# Designing a minibinder against an XRE-family transcriptional regulator

The target, a Sphingobacteriaceae regulator with a helix-turn-helix domain: MYANNPTIKFQICLPFVAMADKKDIFLVSFGKHLKEIREGKKVRSGKSISLRKLEQLSNVDFSQIHKIEIGQSAPSLTTLNSLATGLDITLAELVTFNVER

The starting binder, 77 residues long: NPAKEAFIRFLRRAYRSLGGEPDYLADNVEDQIDDLDPDDPDLARVKREGLRIVREFKRTGMPPAEFVRRLVRLARQ

A model of the two together, with the target as the first chain:
């Protein structure tokens, strides 16, 4: 055992654990919901469409769509409306989801 | 060939955005390959060989950088 390096492991573990615990469950739940809709898994017997295709339909950059889907970005109201339009669903349908606790 | 140039630009963009997420990277690259015009013999070759590289990426988990480099090399042939 080398005690001369516990600070590095401790420091790495603590920040990483703290970041994981601070994931916004609301944003993660919404991102999963958005991904499931885009992949045709929820309501409409739709084809799975890629981030690239949704970008074309919504004019929302696909790197932004990706960040939203993994819970790392909170979309603005106008971004939500653009995504709903691109998915051909209502804004109400897009924002009706379960928050996993 | 403009379609190949556009494909290479997409690959680099997808790598920048999705390189840390192999499943997203594979799915979006596969979708872009599927959109290539199958009636152009040169693009038909890129589609066929490109899908083989996508399947290998999914199967082996090769590094995303290597995955993208192989696809760029394929498109430039």
């Amino acid at each position: 055992m080398y005690a001369n390096n516990p600070t590095i492991k401790f420091q790495i573990c603590l920040p990483f654990v703290a970041m994981a615990d601070k994931k916004d469950i609301f944003l993660v739940s919404f991102g999963k919901h958005l991904k499931e809709i885009r992949e045709g898994k929820k309501v409409r017997s739709g084809k799975s469409i890629s981030l690239r295709k949704l970008e074309q339909l919504s004019n929302v950059d696909f790197s932004q769509i990706h960040k939203i889907e993994i819970g790392q970005s909170a979309p603005s109201l106008t971004t939500l409306n653009s995504l709903a339009t691109g998915l051909d669903i209502t804004l109400a349908e897009l924002v009706t989801f379960n928050v996993e606790r | 060939n403009p379609a190949k140039e556009a494909f290479i630009r997409f690959l680099r963009r997808a790598y920048r955005s999705l390189g840390g997420e192999p499943d997203y990277l594979a799915d979006n690259v596969e979708d872009q390959i599927d959109d290539l015009d199958p009636d152009d013999p040169d693009l038909a070759r890129v589609k066929r060989e490109g899908l083989r590289i996508v399947r290998e990426f999914k199967r082996t988990g090769m590094p995303p950088a290597e995955f993208v480099r192989r696809l760029v090399r394929l498109a430039r042939q």

The target site is mostly helical. It combines nonpolar Leu51, Phe62 and Ile70 with polar Ser50, Ser63 and His66, basic Lys35, Arg38, Arg52 and Lys53, and acidic Glu39, Glu55, Asp61 and Glu69. The binder meets it with its first two helices and their connecting loop.

All structures and outcomes here are computed, not measured. Each step is compared with the parent, the best design so far.

## Step 1

Is the target predicted to be bound less tightly after R13S/A14Y/L18Y?

Result: Yes, far less tightly. In the parent's first helix, Arg13 forms salt bridges with target Glu55 and Asp61, Ala14 grazes target Phe62, and Leu18 rests against target Phe62 and His66. The variant cannot be placed reliably. Lost charge or crowding by the tyrosines could be responsible, and the parent stays.

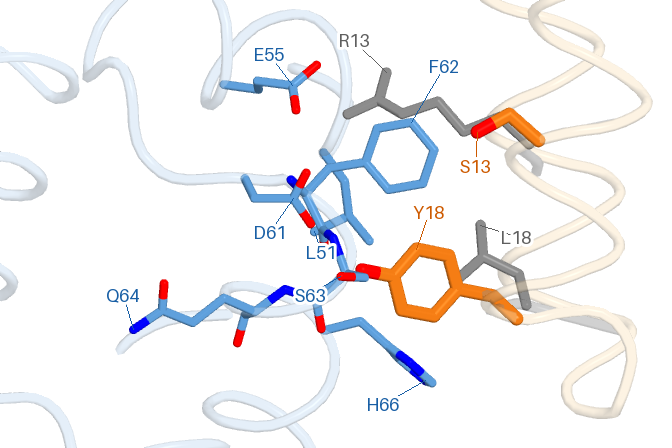
L18Y and R13S laid onto the parent's pose near target Glu55, Asp61, Phe62 and His66, with old side chains gray, new ones orange and target residues blue. These views use one predicted model apiece and draw its polar contacts as dashes; the discussion ignores those that don't recur across predictions.

## Step 2

How is A14G/L18F/Q32N expected to fare against the parent?

Result: It fares far worse, with no dependable binding geometry. Glycine may loosen the binder's first helix, phenylalanine may fit poorly against target Phe62, and asparagine may be too short to keep binder Gln32's hydrogen bond to target Arg52. These effects cannot be separated.

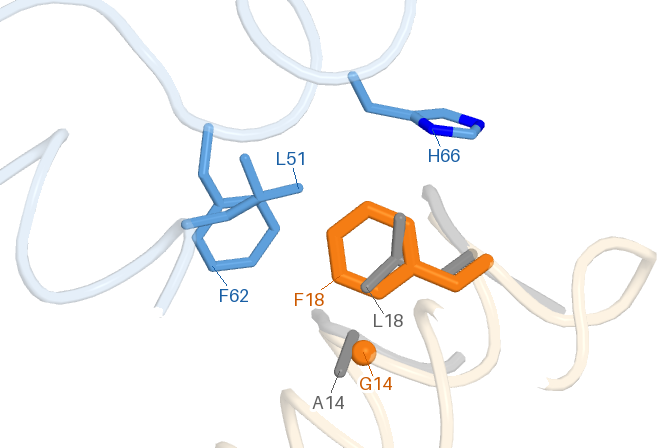
L18F and A14G beside target Leu51, Phe62 and His66.

## Step 3

Would R13H hurt the binder's modelled grip?

Result: Yes, it would greatly weaken predicted binding, leaving the binder's position uncertain. Histidine is shorter than arginine and mostly uncharged, so it probably cannot lie along target Phe62 while pairing with Glu55 and Asp61.

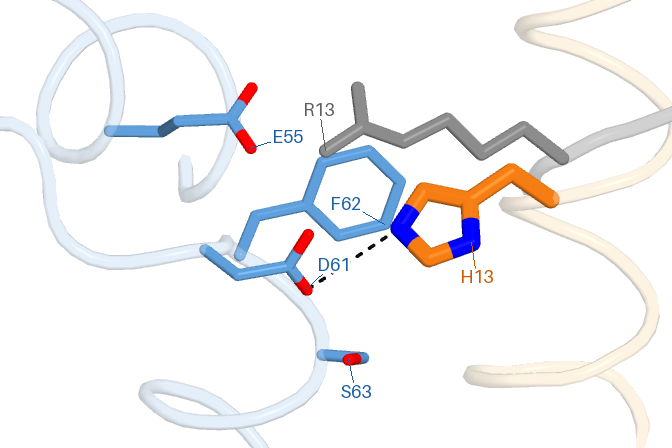
R13H with target Glu55, Asp61, Phe62 and Ser63.

## Step 4

Is S17A/E21D/N28D predicted to improve on the parent?

Result: Yes, a large improvement, and this variant becomes the parent. Binder Ala17 keeps serine's contacts with target Phe62 and Ser63. In the binder's loop, Asp21 hydrogen-bonds to target His66, which glutamate only leans against. In its second helix, Asp28 retains asparagine's hydrogen bonds to the target backbone at Leu51 and Arg52. Alanine's preference for helices, the new bond and negative charge near Arg52 may each help, but none is tested alone.

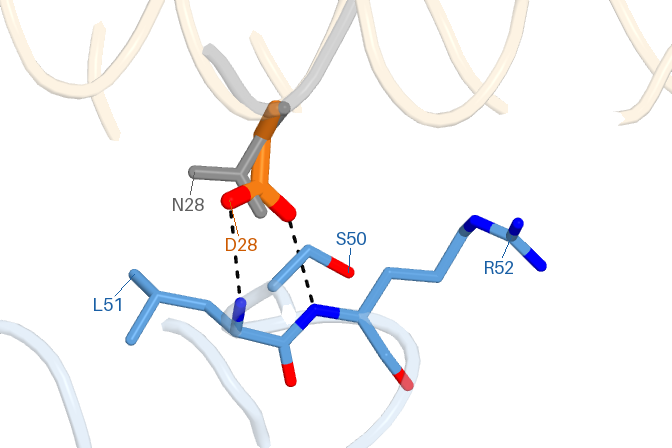
N28D with target Ser50, Leu51 and Arg52.

## Step 5

Does A17F damage predicted binding?

Result: It does; computed binding suffers. The ring touches target Phe62 and Ser63, just as alanine does, so the contacts do not explain the decline. Space here may be limited.

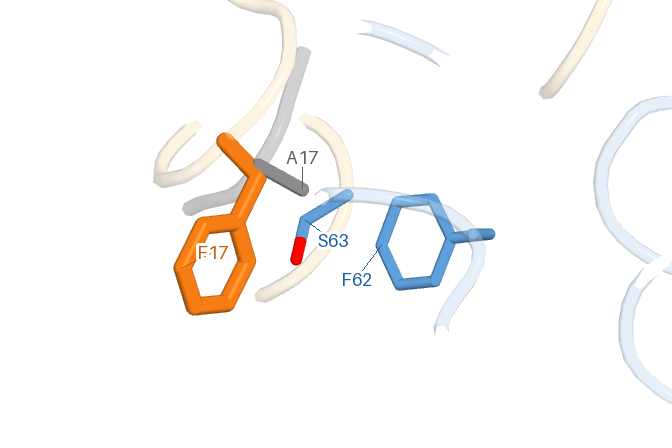
A17F next to target Phe62 and Ser63.

## Step 6

What happens to modelled binding when the binder carries D35N?

Result: It probably deteriorates sharply. Asp35, in the binder's second helix, forms salt bridges with target Arg52 and Lys53, whereas neutral asparagine makes no lasting contact. Binder Asp31 also loses its bridge to Arg52, and binder Arg13 now lies near that like-charged residue. Removing one charge seems to unsettle a wider network.

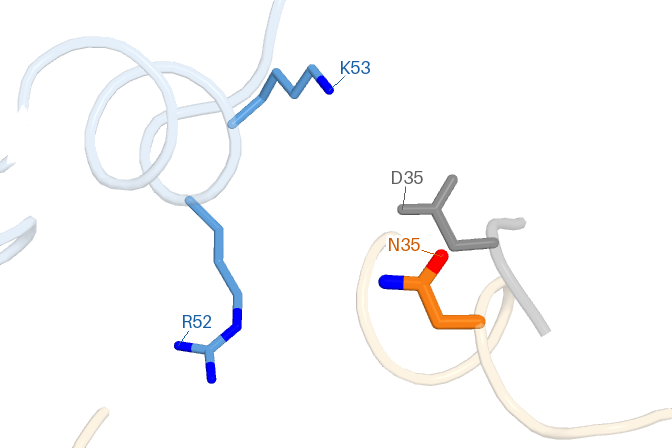
D35N with target Arg52 and Lys53.

## Step 7

Is the target expected to be held less tightly after L18Q?

Result: Yes, far less tightly, and no convincing complex emerges. The parent's Leu18 nestles among target Leu51, Phe62 and His66. Burying a polar amide in this largely nonpolar patch probably costs hydrogen bonds to water without replacing them.

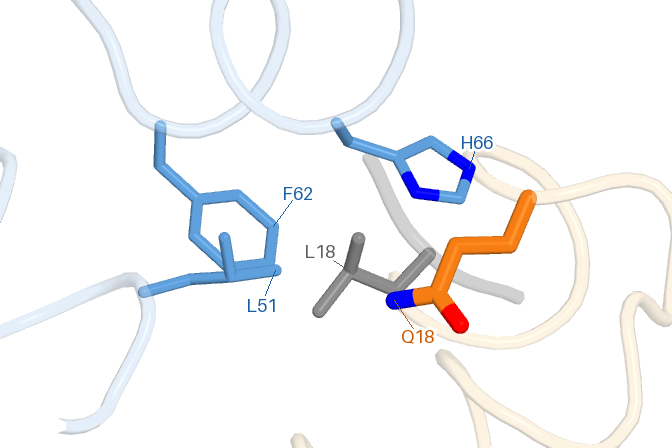
L18Q among target Leu51, Phe62 and His66.

## Step 8

Briefly, how does F10D compare with the parent in the predictions?

Result: It fares about equally and is not kept. Phe10, in the binder's first helix, lies against target Arg52 and Phe62. Aspartate trades this packing for a salt bridge and a backbone hydrogen bond with Arg52. Binder Asp28 also gains a bridge to Arg52 but loses its hold on target Leu51 and the Arg52 backbone, while binder Arg13 comes near Arg52's like charge. Gains and losses plausibly cancel.

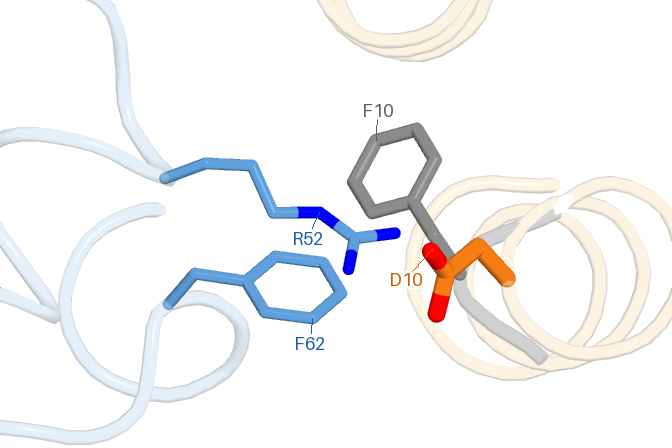
F10D beside target Arg52 and Phe62.

## Step 9

Would R13L/A14I/L18A loosen the binder's predicted hold?

Result: Yes, it would weaken modelled binding severely, and the binder's placement is unresolved. Leucine cannot reproduce binder Arg13's salt bridges, and alanine offers less surface than Leu18 to the target's nonpolar patch. Isoleucine also adds bulk near target Phe62. Any of these could contribute.

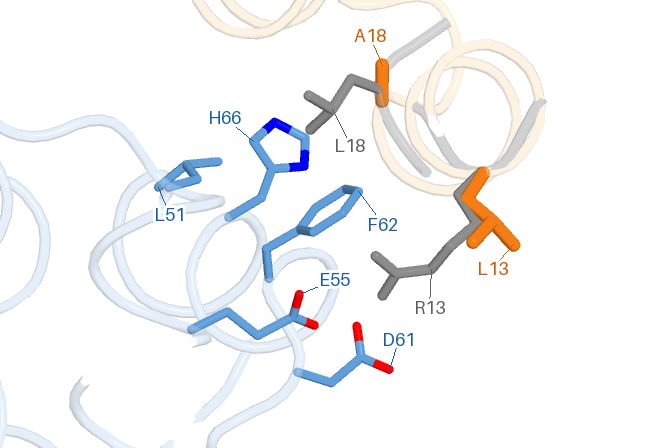
R13L and L18A laid onto the parent's pose, with target Leu51, Glu55, Asp61, Phe62 and His66.

## Step 10

Do the predictions make A17L/Y24S/D28H an improvement on the parent?

Result: No, a large step backward, without a trustworthy pose. Tyr24, in the parent's second helix, contacts target Lys35, Leu51, His66, Glu69 and Ile70 and hydrogen-bonds to Glu69. Serine is unlikely to span that surface. Binder His28 may also disrupt the bonds to the target backbone, and Leu17 may be too bulky, so the cause stays open.

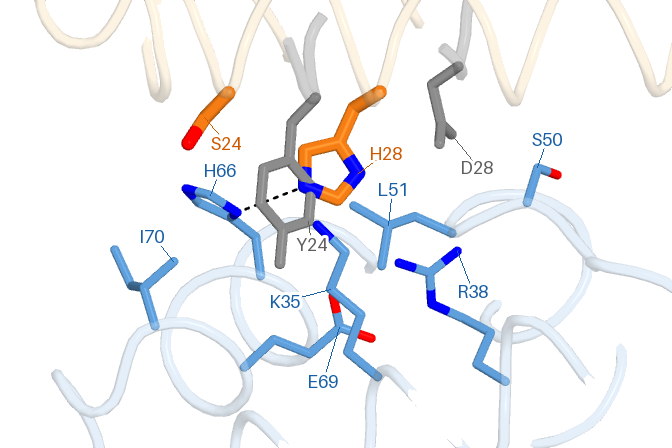
Y24S and D28H with target Lys35, Ser50, Leu51, His66, Glu69 and Ile70.

## Step 11

Does A14L harm computed binding?

Result: It does; predicted binding suffers badly. Leucine presses against target Phe62, which alanine only brushes, but binder Leu18 loses its own contact with that ring. Added packing between binder Asp21 and target His66 does not compensate. The larger side chain appears to displace a more useful contact.

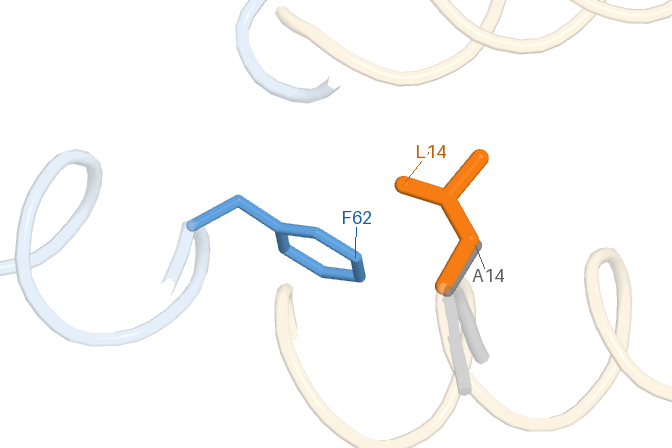
A14L next to target Phe62.

## Step 12

What happens to predicted binding with R13Q/A14W/A17I?

Result: It probably deteriorates greatly, and no clear docking arrangement is found. Glutamine lacks the charge that pairs with target Glu55 and Asp61, while tryptophan and isoleucine replace small side chains near target Phe62. Each resembles an earlier unfavorable single substitution, though their shares here are unknown.

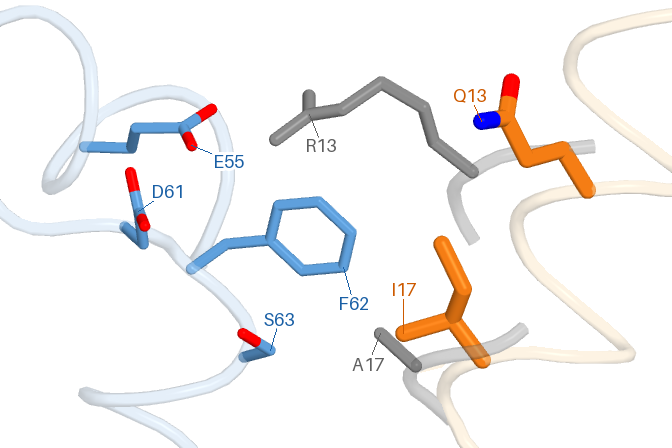
A17I and R13Q with target Glu55, Asp61, Phe62 and Ser63.

## Step 13

Will the modelled complex be less tight after A17R?

Result: Yes, far less tight. Although target Asp61 offers an opposite charge nearby, the variant cannot be positioned with any certainty. Arginine may be too large, or too costly to strip of water, where alanine meets target Phe62 and Ser63.

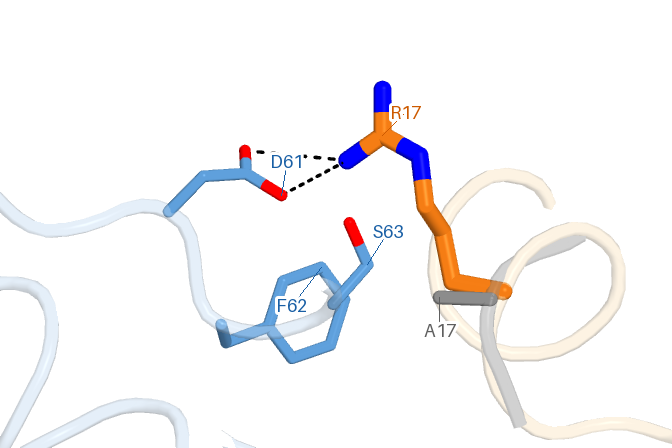
A17R near target Asp61, Phe62 and Ser63.

## Step 14

In short, how is F10M/A17M/D31E predicted to fare beside the parent?

Result: It fares far worse. Binder Met10 loses target Phe62 and only skims Arg52, while binder Met17 keeps alanine's partners. In the binder's second helix, Glu31 still hydrogen-bonds to target Ser50 but lacks aspartate's salt bridges to Arg52 and Lys53. Binder Asp28 exchanges its bonds to the target backbone for a bridge to Arg52. Several losses may add up.

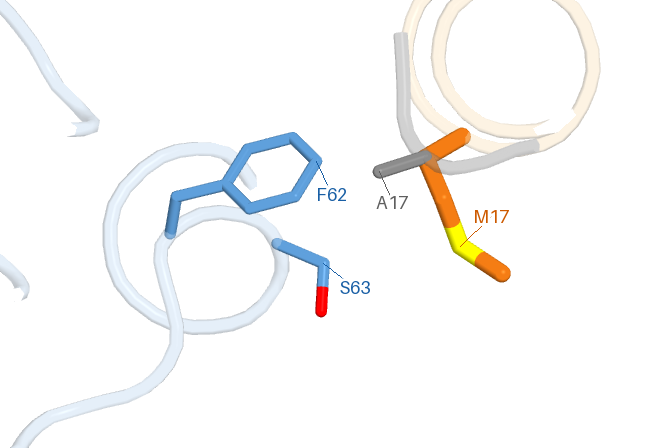
A17M beside target Phe62 and Ser63.

## Step 15

Would Y24F hurt the binder's computed grip?

Result: Yes, it would weaken predicted binding drastically, leaving no reliable bound arrangement. Only the hydroxyl is removed, which suggests that its hydrogen bond to target Glu69 is important and that the ring alone is insufficient.

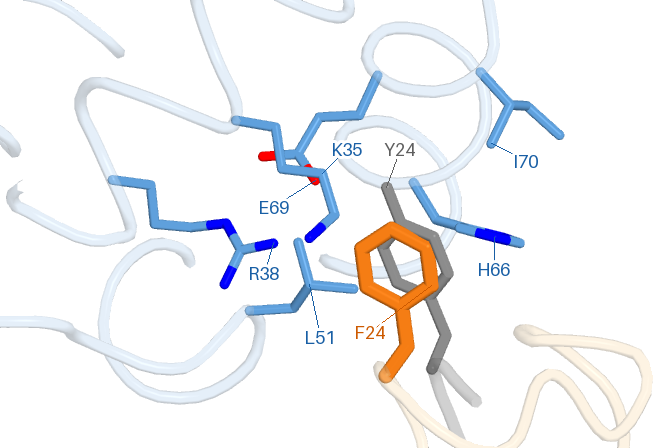
Y24F with target Lys35, Arg38, Leu51, His66, Glu69 and Ile70.

## Step 16

Is D31E/Q32R/D35G expected to be an improvement on the parent?

Result: No, roughly equal, so the parent stays. Binder Glu31 keeps only the hydrogen bond to target Ser50, and binder Arg32 and Gly35 make no persistent contact. Binder Arg13 also loses its bridge to target Glu55. In return, binder Asp28 gains packing and a salt bridge with target Arg52, and binder Asp21 settles against target His66. This may compensate, but given step 6, the contacts do not fully explain the tie.

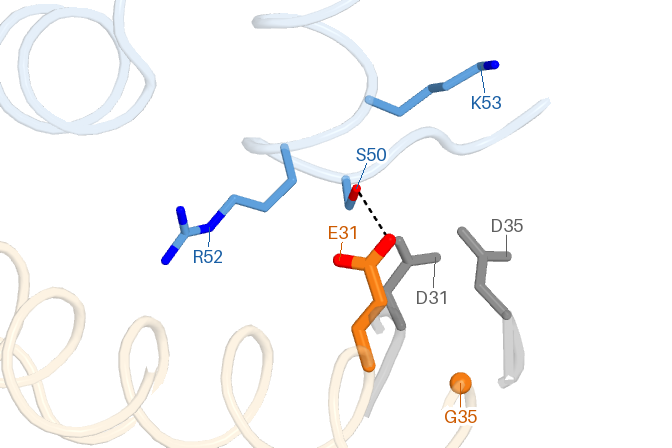
D31E and D35G with target Ser50, Arg52 and Lys53.

## Step 17

Does Y24S on its own damage modelled binding?

Result: It does; predicted binding suffers heavily. Serine scarcely reaches target Lys35 and Leu51 and loses His66, Glu69 and Ile70 altogether. Binder Leu18 also parts from target Phe62, and binder Asp35 from target Lys53, suggesting that tyrosine helps seat both helices.

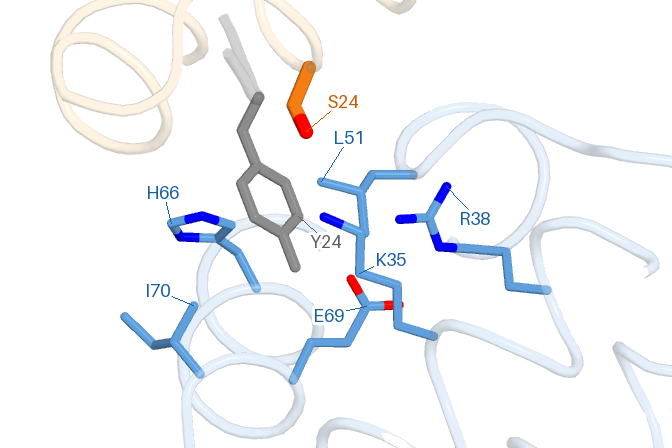
Y24S with target Lys35, Arg38, Leu51, His66, Glu69 and Ile70.

## Step 18

What happens to computed binding when the binder carries Q32A?

Result: It probably improves, and the substitution is kept. Alanine gives up glutamine's hydrogen bond to target Arg52 but still touches that residue, and binder Asp35 now packs against it too. A small, helix-favoring side chain may let Arg52 settle more comfortably among the binder's acids.

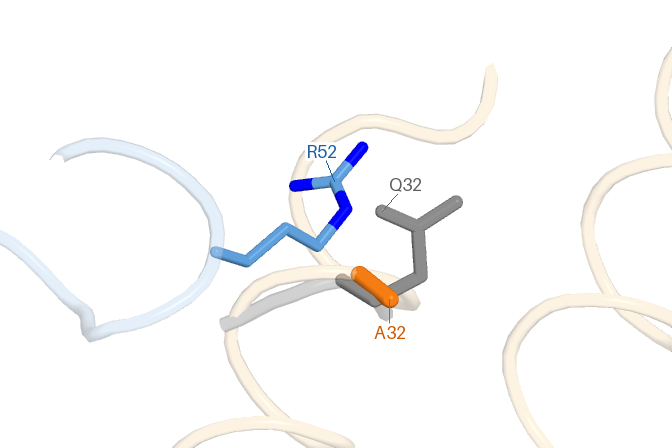
Q32A beside target Arg52.

## The final design

The best design carries S17A/E21D/N28D/Q32A and is predicted to bind far better than the start, with a confidently modelled interface.

Its sequence: NPAKEAFIRFLRRAYRALGGDPDYLADDVEDAIDDLDPDDPDLARVKREGLRIVREFKRTGMPPAEFVRRLVRLARQ

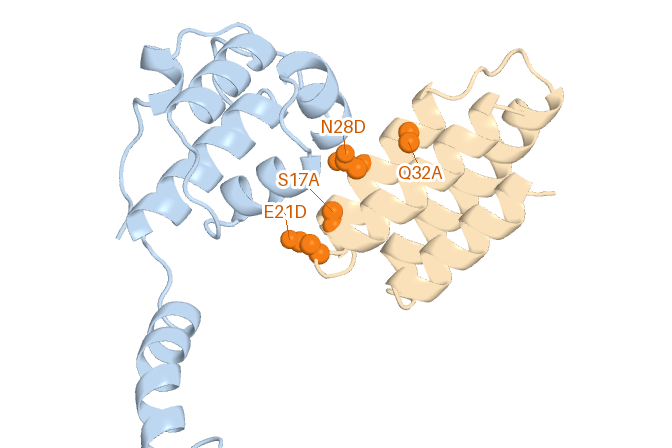
The final complex, with the target pale blue, the binder pale orange and side chains that differ from the start as orange spheres.

## What this target wants from a binder

The predictions favor three binder anchors: Arg13, long and positive, for target Glu55 and Asp61; Leu18, aliphatic, for target Leu51, Phe62 and His66; and Tyr24, with a ring for broad packing and a hydroxyl for target Glu69. Every variant that alters one of them fares far worse.

Near target Phe62, they favor alanine at binder positions 14 and 17, where added bulk is best avoided. Binder position 10 is more tolerant, accepting aspartate about as well as phenylalanine.

Facing target Arg52 and Lys53, the favored binder surface is acidic, with Asp28, Asp31 and Asp35 around a small Ala32. Neutralizing Asp35 alone is costly, although one combination without it holds level. Binder Asp21 supplies a hydrogen bond to target His66, but its predicted benefit, like those of Ala17 and Asp28, is seen only when the three arrive together.